The target was Prp, a ribosomal processing cysteine protease from Sulfobacillus, possibly represented here by a single domain.

Target sequence: MVTVGLTRGPDGQPWKLRVSGHAGQGAYGEDIVCAAVSALVETLSLGLARVVHEPAGGQVEPGNAEFLFHQPMGAETRAVVETILVGLKDLAASEPQAVRYQEQN

The starting design was a 91-residue minibinder: MSEEELKQIMLESYRKVIEKAYNKLKAGTITSQEIDDAFFAMLFVIQLKDDDELIELAREYKRAVFTAKSEEEMLKRIEPILKKFLERLNQ

Predicted complex (target, then binder):
């Protein structure tokens, strides 16, 4: 099970994206879904750094990774982040036993 | 603190995560959590260092994790990747 948590700031902009769960554990449908999550977050990381040139902060604690988005967030950066979030939400809706998506304000 | 000093502190934090995974893999005690933590640490490193070799190593790591047909095969494949990533990062 992979848990994806988004925290939004006062005007609804993404503030923090948390990802927790196993990357190398599933042998079945979970492997495919975990691979999809990994591809989306890898794309987020590279897109922020190489496309919009506004890399996120990052923290890694045991079993928990967090992208800490720079504030104020530019419109192009927000479009990249929201696009990745659309993908993560869709994956969670399609595979609810493998991915859980949560939002906080 | 300067932007460069903060970047180096963050890189050191990520290096420790990756190094812990490598050491535990060699000791035969690595957990799935540590395999996952190392991947995310690699992702944060490649945000900060525009280094094509590091990016390729992160890609190879992900491929090993998701295409290996057994845990034994996966661990054999990621060990040299972790080693090379650490060697490149320490240069």
């Amino acid at each position: 099970m992979v848990t994806v948590g988004l925290t939004r700031g006062p005007d609804g902009q993404p503030w923090k994206l948390r990802v927790s769960g196993h990357a190398g554990q599933g042998a079945y449908g979970e492997d495919i879904v975990c691979a999809a999550v990994s591809a989306l977050v890898e794309t987020l990381s590279l897109g922020l750094a190489r496309v919009v040139h506004e890399p996120a902060g990052g923290q890694v604690e045991p079993g928990n990774a967090e992208f800490l988005f720079h504030q104020p967030m530019g419109a192009e950066t927000r479009a990249v982040v929201e696009t990745i979030l659309v993908g993560l939400k869709d994956l969670a809706a399609s595979e609810p036993q493998a991915v859980r998506y949560q939002e906080q304000n | 603190m300067s932007e460069e000093e903060l970047k180096q502190i963050m890189l050191e934090s990520y290096r420790k995560v990756i190094e812990k995974a490598y050491n535990k893999l060699k000791a035969g005690t690595i957990t799935s959590q540590e395999i996952d933590d190392a991947f995310f640490a690699m992702l944060f490193v490649i945000q900060l260092k525009d280094d094509d070799e590091l990016i390729e190593l992160a890609r190879e790591y992900k491929r090993a994790v998701f295409t290996a047909k057994s845990e034994e095969e996966m661990l054999k494949r990621i060990e040299p990747i972790l080693k090379k990533f650490l060697e490149r990062l320490n240069q």

The site on the target comprised a helical stretch from C34 to R50, neighbouring strands carrying V19, G58, V60, A65 and F67, and loops around H22, P55 and P62. The binder's second helix supplied most of the contacts, flanked by its first and third.

All structures and outcomes here came from computational prediction, and none was tested experimentally. At each step, a script made replacements in the best binder so far, called the template, and the variant was compared with it. Numbered positions always refer to the binder.

## Step 1: positions 39 and 47

In our computational screen, F to L at position 39 with Q to F at position 47 was predicted to weaken binding greatly. The variant had no reliable bound pose. Binder F39 had rested on target S38, while binder Q47 had touched target S45 and P55 and hydrogen-bonded to the backbone of A56. Phenylalanine could not make that bond, but either replacement might have caused the loss.

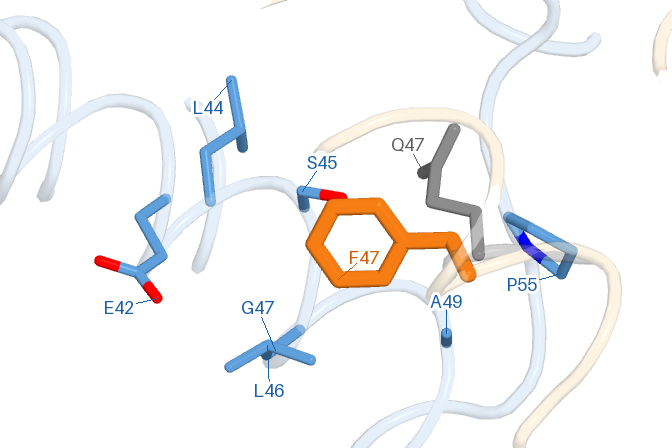
Q to F at position 47, overlaid on the template's pose near target S45, A49 and P55, with the old side chain gray, the new one orange and target residues blue. Dashes in these pictures mark polar contacts in a single prediction; the text counts only contacts that most of the models share.

## Step 2: positions 14, 36 and 41

Binding was evaluated for Y to Q at position 14, D to S at position 36 and A to G at position 41, which together hurt predicted binding. Binder Y14 had covered target G58 and hydrogen-bonded to its backbone, whereas glutamine only grazed that strand. Serine gave up the packing on target A23, and position 41 remained marginal. Binder L43 also lost its backbone hydrogen bond to target S45.

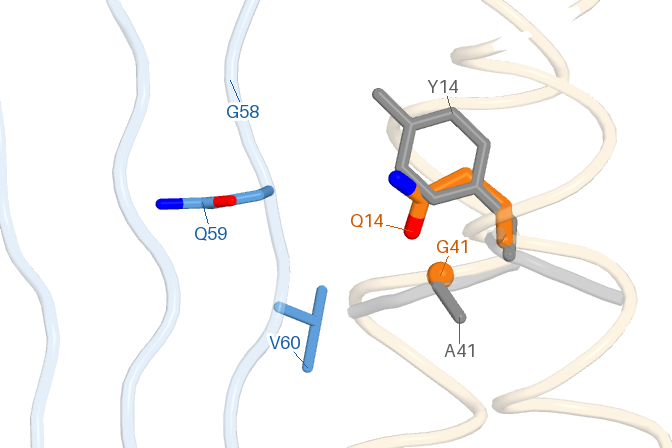
Y to Q at position 14 and A to G at position 41, beside target G58, Q59 and V60.

## Step 3: positions 14 and 37

Within the binder, changing Y to S at position 14 and D to N at position 37 sharply decreased its predicted affinity. No dependable complex emerged. Serine was probably too short to reach target G58. Binder D37 had lain against target V60 and P62 and bonded to the G63 backbone, and asparagine kept its shape but removed its charge. The two effects could not be separated.

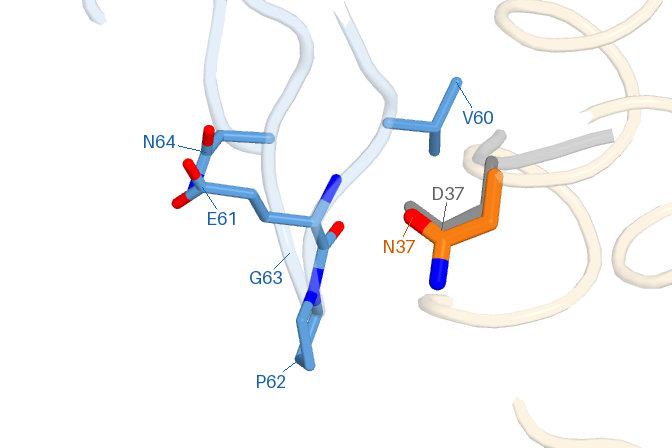
D to N at position 37, beside target V60, P62 and G63.

## Step 4: positions 40, 44 and 47

In our screen, F to K at position 40, F to L at position 44 and Q to E at position 47 were together predicted to weaken binding severely. The binder's placement became uncertain. Its F40 had sat among target V19, V41 and A65, where a lysine charge would probably be costly to bury. The contacts of binder F44 and Q47 were altered too, so no single cause was established.

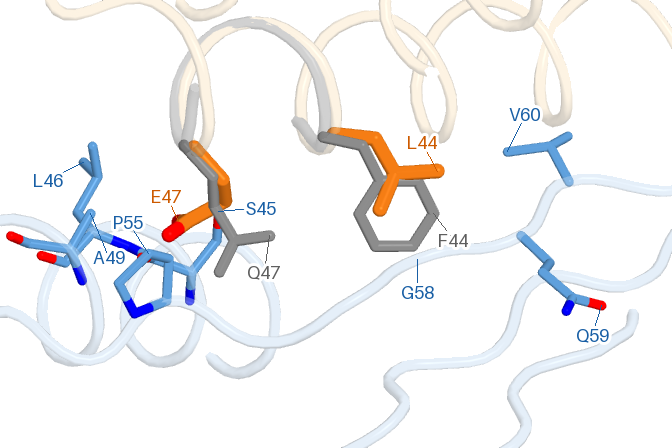
F to L at position 44 and Q to E at position 47, overlaid on the template's pose near target S45, P55, G58 and V60.

## Step 5: position 44

Binding was evaluated for F to N at position 44, which badly hurt predicted binding and left no trustworthy pose. Binder F44 had spread across target G58, V60, A65, E66 and F67. This lone replacement suggested that a small polar amide was a poor match for that largely nonpolar surface.

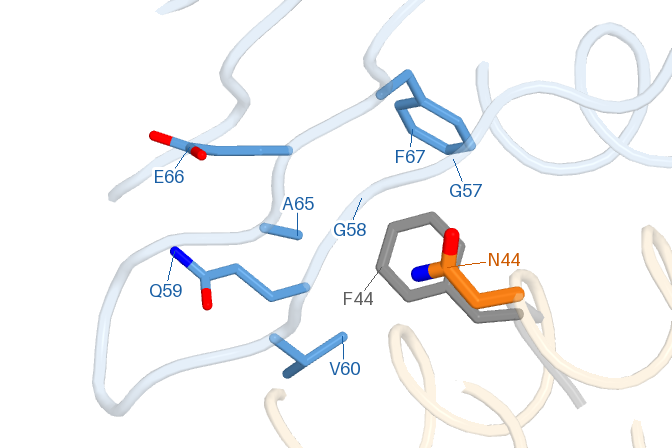
F to N at position 44, facing target G58, V60, A65 and F67.

## Step 6: positions 14 and 33

Changing Y to I at position 14 and Q to H at position 33 decreased the binder's predicted affinity. Isoleucine made no lasting target contact, so the tyrosine's bond to target G58 disappeared. Histidine merely brushed target H22 and G63, where glutamine had packed on P62 and G63. New contacts from binder M10 to target G57 and binder I46 to target S45 apparently did not compensate.

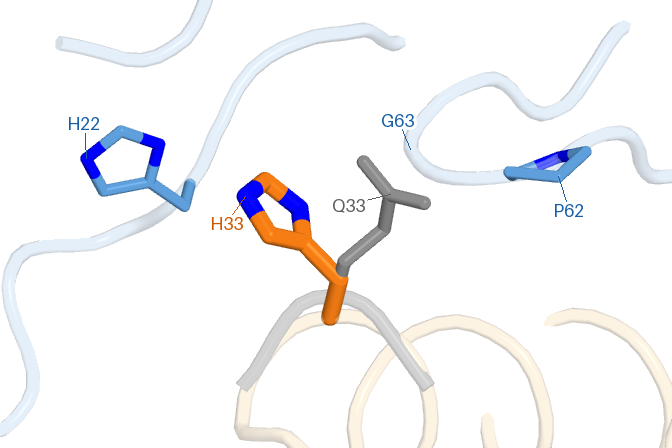
Q to H at position 33, near target H22, P62 and G63.

## Step 7: positions 44 and 66

In the screen, F to Y at position 44 with F to R at position 66 was predicted to weaken binding greatly. The model could not settle on a complex. Tyrosine added a hydroxyl over the target's nonpolar strand surface, and arginine put a long, charged chain where a ring had met target C34, A35 and S38. Either could have been a mismatch.

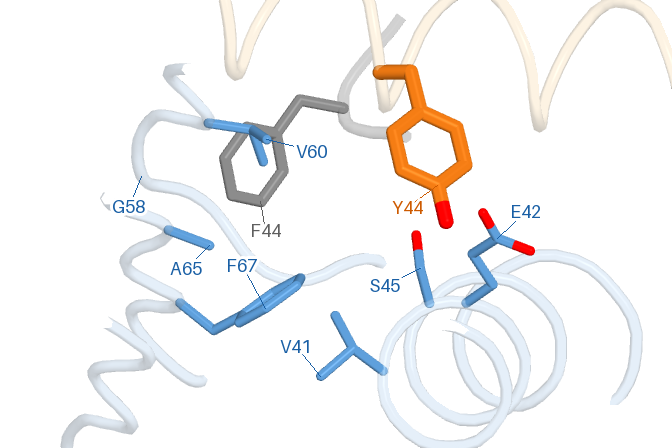
F to Y at position 44, among target V41, S45, V60 and F67.

## Step 8: positions 37 and 44

Binding was evaluated for D to Y at position 37 with F to V at position 44, which hurt predicted binding severely. No convincing pose remained. Tyrosine may have crowded the target loop at P62 and G63, where aspartate had bonded to the backbone. Valine, though hydrophobic, may have been too short to reach target F67.

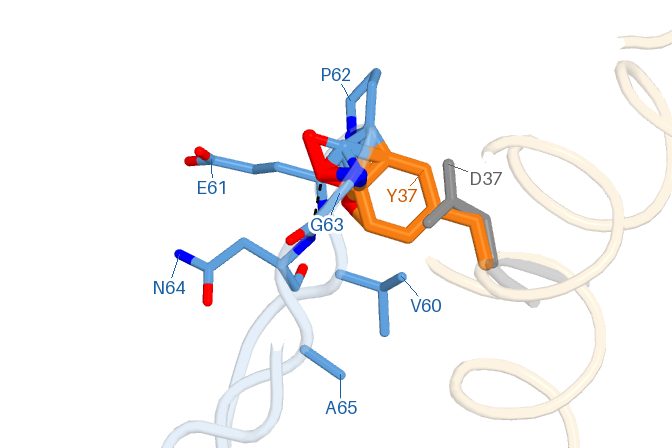
D to Y at position 37, beside target V60, P62 and G63.

## Step 9: positions 36, 44 and 66

Changing D to Y at position 36, F to Y at position 44 and F to I at position 66 sharply decreased predicted affinity. The bound arrangement was unresolved. The variant added bulk beside target A23 and removed the ring that had met target C34. Tyrosine at position 44 had now accompanied a large loss again, though never as the only replacement.

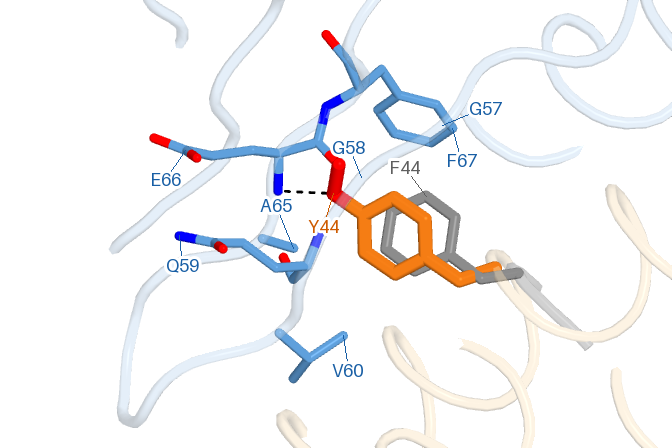
F to Y at position 44, facing target G58, V60 and F67.

## Step 10: positions 43, 44 and 66

In our screen, L to F at position 43, F to T at position 44 and F to K at position 66 were predicted to weaken binding greatly. The variant could not be docked with confidence. Binder L43 had fitted against target V41 and E42, perhaps leaving little room for a ring. Threonine and lysine meanwhile made neighbouring contact points more polar.

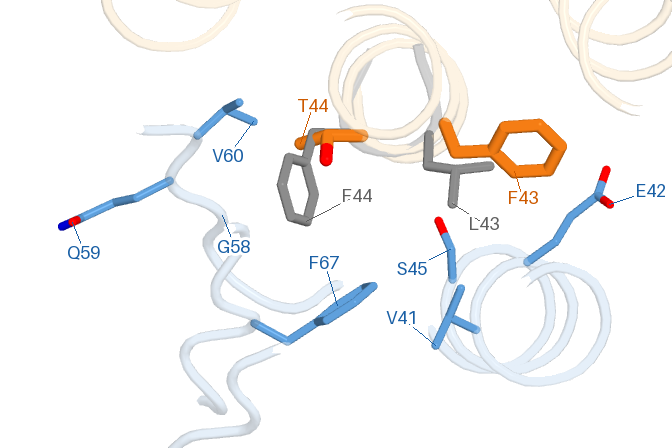
L to F at position 43 and F to T at position 44, overlaid on the template's pose near target V41, E42, V60 and F67.

## Step 11: position 40

Binding was evaluated for F to L at position 40, which hurt predicted binding. Leucine kept the contact with target A65 but no longer reached V19 or V41, and binder F39 lost its packing on target S38. Hydrophobic character alone therefore seemed insufficient here, and the pocket appeared to need the ring's size.

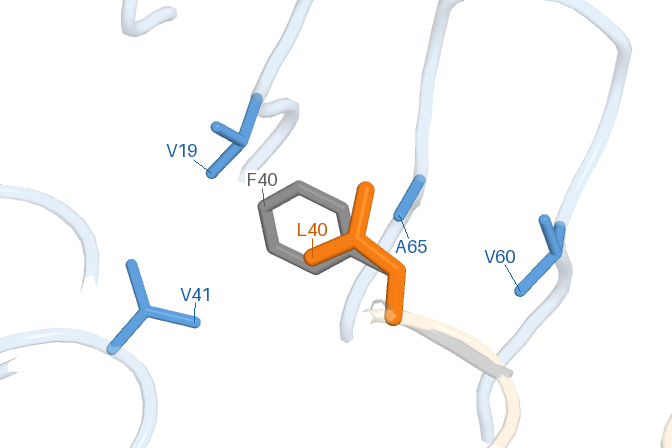
F to L at position 40, near target V19, V41 and A65.

## Step 12: position 66

Within the binder, the change of F to H at position 66 increased its predicted affinity. Histidine preserved the packing on target C34, A35 and S38 and added a hydrogen bond to S38. Binder Q47 also gained contact with target A49. A flat ring with a polar nitrogen plausibly suited a small patch bearing a serine hydroxyl. This variant became the template.

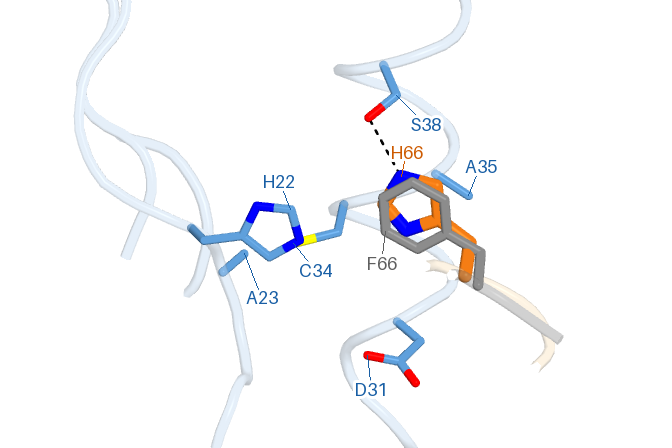
F to H at position 66, against target C34, A35 and S38.

## Step 13: positions 33 and 47

In our screen, Q to E at position 33 with Q to I at position 47 was predicted to weaken binding greatly, leaving no credible pose. Glutamate introduced a charge beside target P62 and G63, and isoleucine could not reproduce the glutamine's bond to the target A56 backbone. Whether either mattered by itself was unknown.

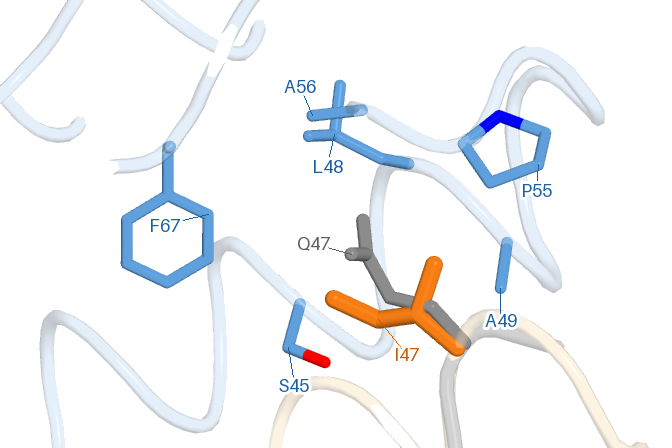
Q to I at position 47, overlaid on the template's pose near target S45, P55, A56 and F67.

## Step 14: position 62

Binding was evaluated for K to R at position 62, which neither clearly helped nor hurt predicted binding. Arginine retained the salt bridge to target E42 and the packing on S38, and it also touched A39. Either positive side chain seemed adequate, and the template kept its lysine.

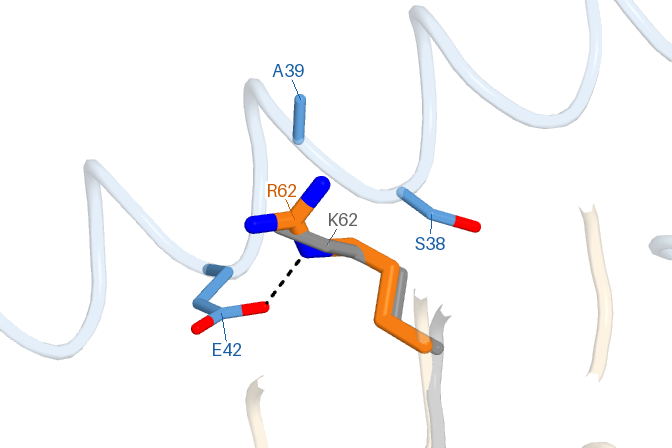
K to R at position 62, beside target S38, A39 and E42.

## Step 15: positions 10, 33 and 47

Changing M to Y at position 10, Q to E at position 33 and Q to I at position 47 increased the binder's predicted affinity. Binder E33 stayed against target P62 and G63. Binder I47 traded the bond to target A56 for packing on A56 and F67, and binder F40 gained contact with target H22 and F67. Some contacts vanished, including that of binder I46 with target L46.

Only Y10 distinguished this variant from step 13, so it made the difference in this background. Yet it only skimmed target G58, and its contacts did not explain the reversal. All three replacements entered the template.

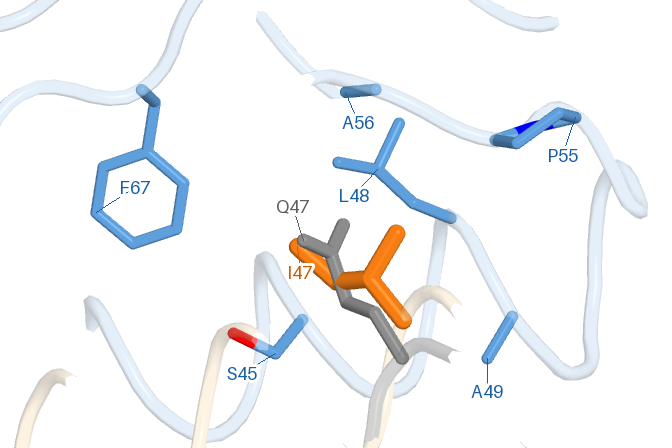
Q to I at position 47, among target S45, P55, A56 and F67.

## Step 16: positions 33, 62 and 69

In the screen, E to R at position 33, K to L at position 62 and K to R at position 69 were predicted to weaken binding greatly. Binder R33 still touched target P62 and G63 despite the reversed charge, and position 69 remained out of steady contact. Leucine packed on target S38 and E42 but could not form the salt bridge, a likely though not isolated contributor.

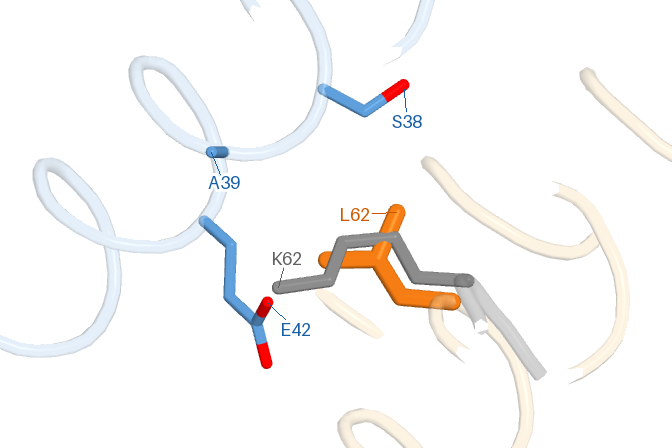
K to L at position 62, beside target S38, A39 and E42.

## Step 17: position 62

Binding was evaluated for K to Y at position 62, which hurt predicted binding. Tyrosine touched target S38 but lost both the packing and the salt bridge with E42. Binder H66 also stopped packing on target S38. Together with the arginine and leucine variants, this pointed to a preference for positive charge.

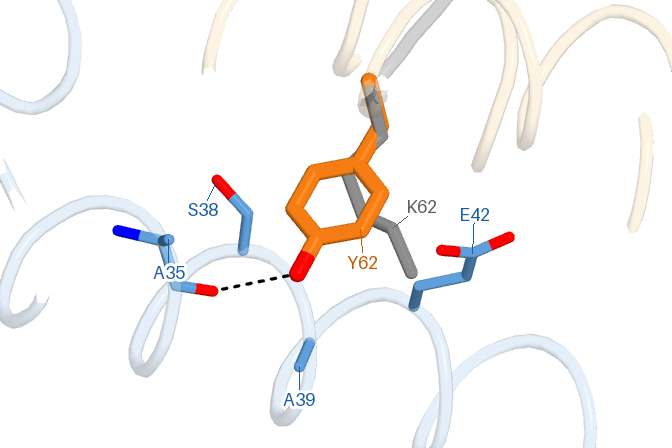
K to Y at position 62, near target A35, S38 and E42.

## Step 18: positions 37 and 40

Changing D to E at position 37 and F to M at position 40 decreased predicted affinity. The longer glutamate touched target V60, E61 and P62 but missed the G63 backbone bond. Methionine kept target A65 and F67 while losing V19, H22 and V41, much as leucine had underfilled this pocket. Binder D36 also lost a hydrogen bond to target H22.

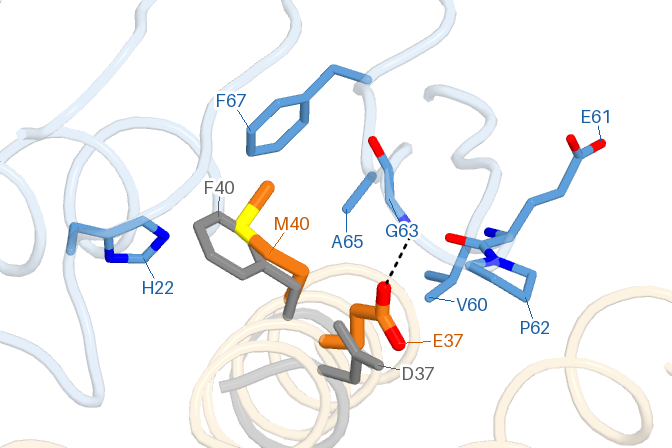
D to E at position 37 and F to M at position 40, near target H22, V60, G63, A65 and F67.

## Step 19: positions 44 and 50

In our screen, F to L at position 44 with D to N at position 50 was predicted to strengthen binding. Leucine covered less than phenylalanine, retaining target G58 and F67. Asparagine exchanged the salt bridge to target R50 for packing on A49 and a hydrogen bond to its backbone. Binder Y10 settled onto target G57 and G58, and binder L43 bonded through its backbone to target S45, although binder F40 lost target H22 and F67.

Both replacements were kept, and neither could be credited alone. Leucine at position 44 had also appeared in step 4, a reminder that a combination's result does not judge each member.

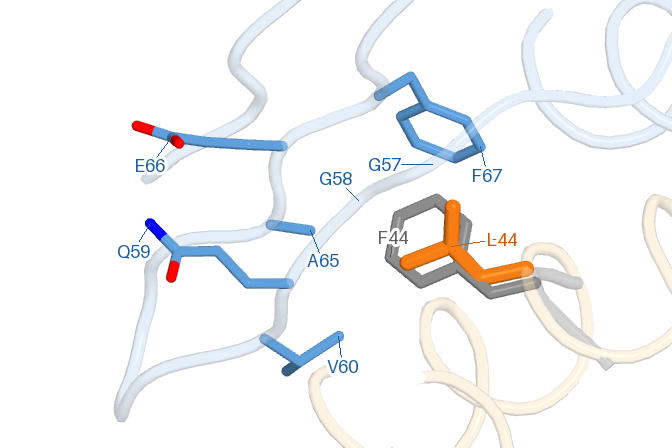
F to L at position 44, facing target G58, V60 and F67.

## The resulting design

The best design overall came from step 19. It carried Y10, E33, L44, I47, N50 and H66, had a confidently modelled interface, and was predicted to bind far better than the start.

Final sequence: MSEEELKQIYLESYRKVIEKAYNKLKAGTITSEEIDDAFFAMLLVIILKNDDELIELAREYKRAVHTAKSEEEMLKRIEPILKKFLERLNQ

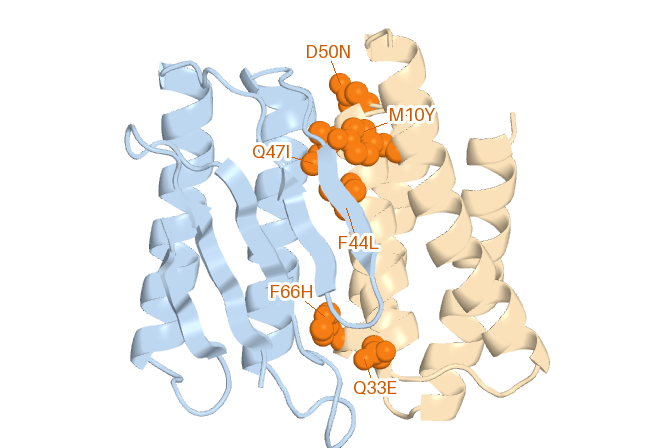
The final complex, with the target pale blue, the binder pale orange and side chains that differ from the start shown as orange spheres.

## What the target wanted

The predictions favored a hydrophobic core on the binder's second helix. Phenylalanine at position 40 filled the space among target V19, V41 and A65, while L43, L44 and I47 of the binder gathered around target F67. Position 44 accepted phenylalanine or, in the final background, leucine. Isoleucine at position 47 was favorable only in variants that also had tyrosine at position 10.

Around this core, the predictions favored well-placed polar groups: binder Y14 and D37 bonding to the target backbone at G58 and G63, lysine or arginine at position 62 opposite target E42, and histidine at position 66 beside target S38. Binder E33 and N50 added hydrogen bonds to target H22 and A49, though their separate value was untested.

The clearest things to avoid were a smaller side chain at position 40, a small polar one at position 44 and an uncharged one at position 62. Replacing binder Y14 or D37 also accompanied weaker predicted binding every time, although always alongside other replacements.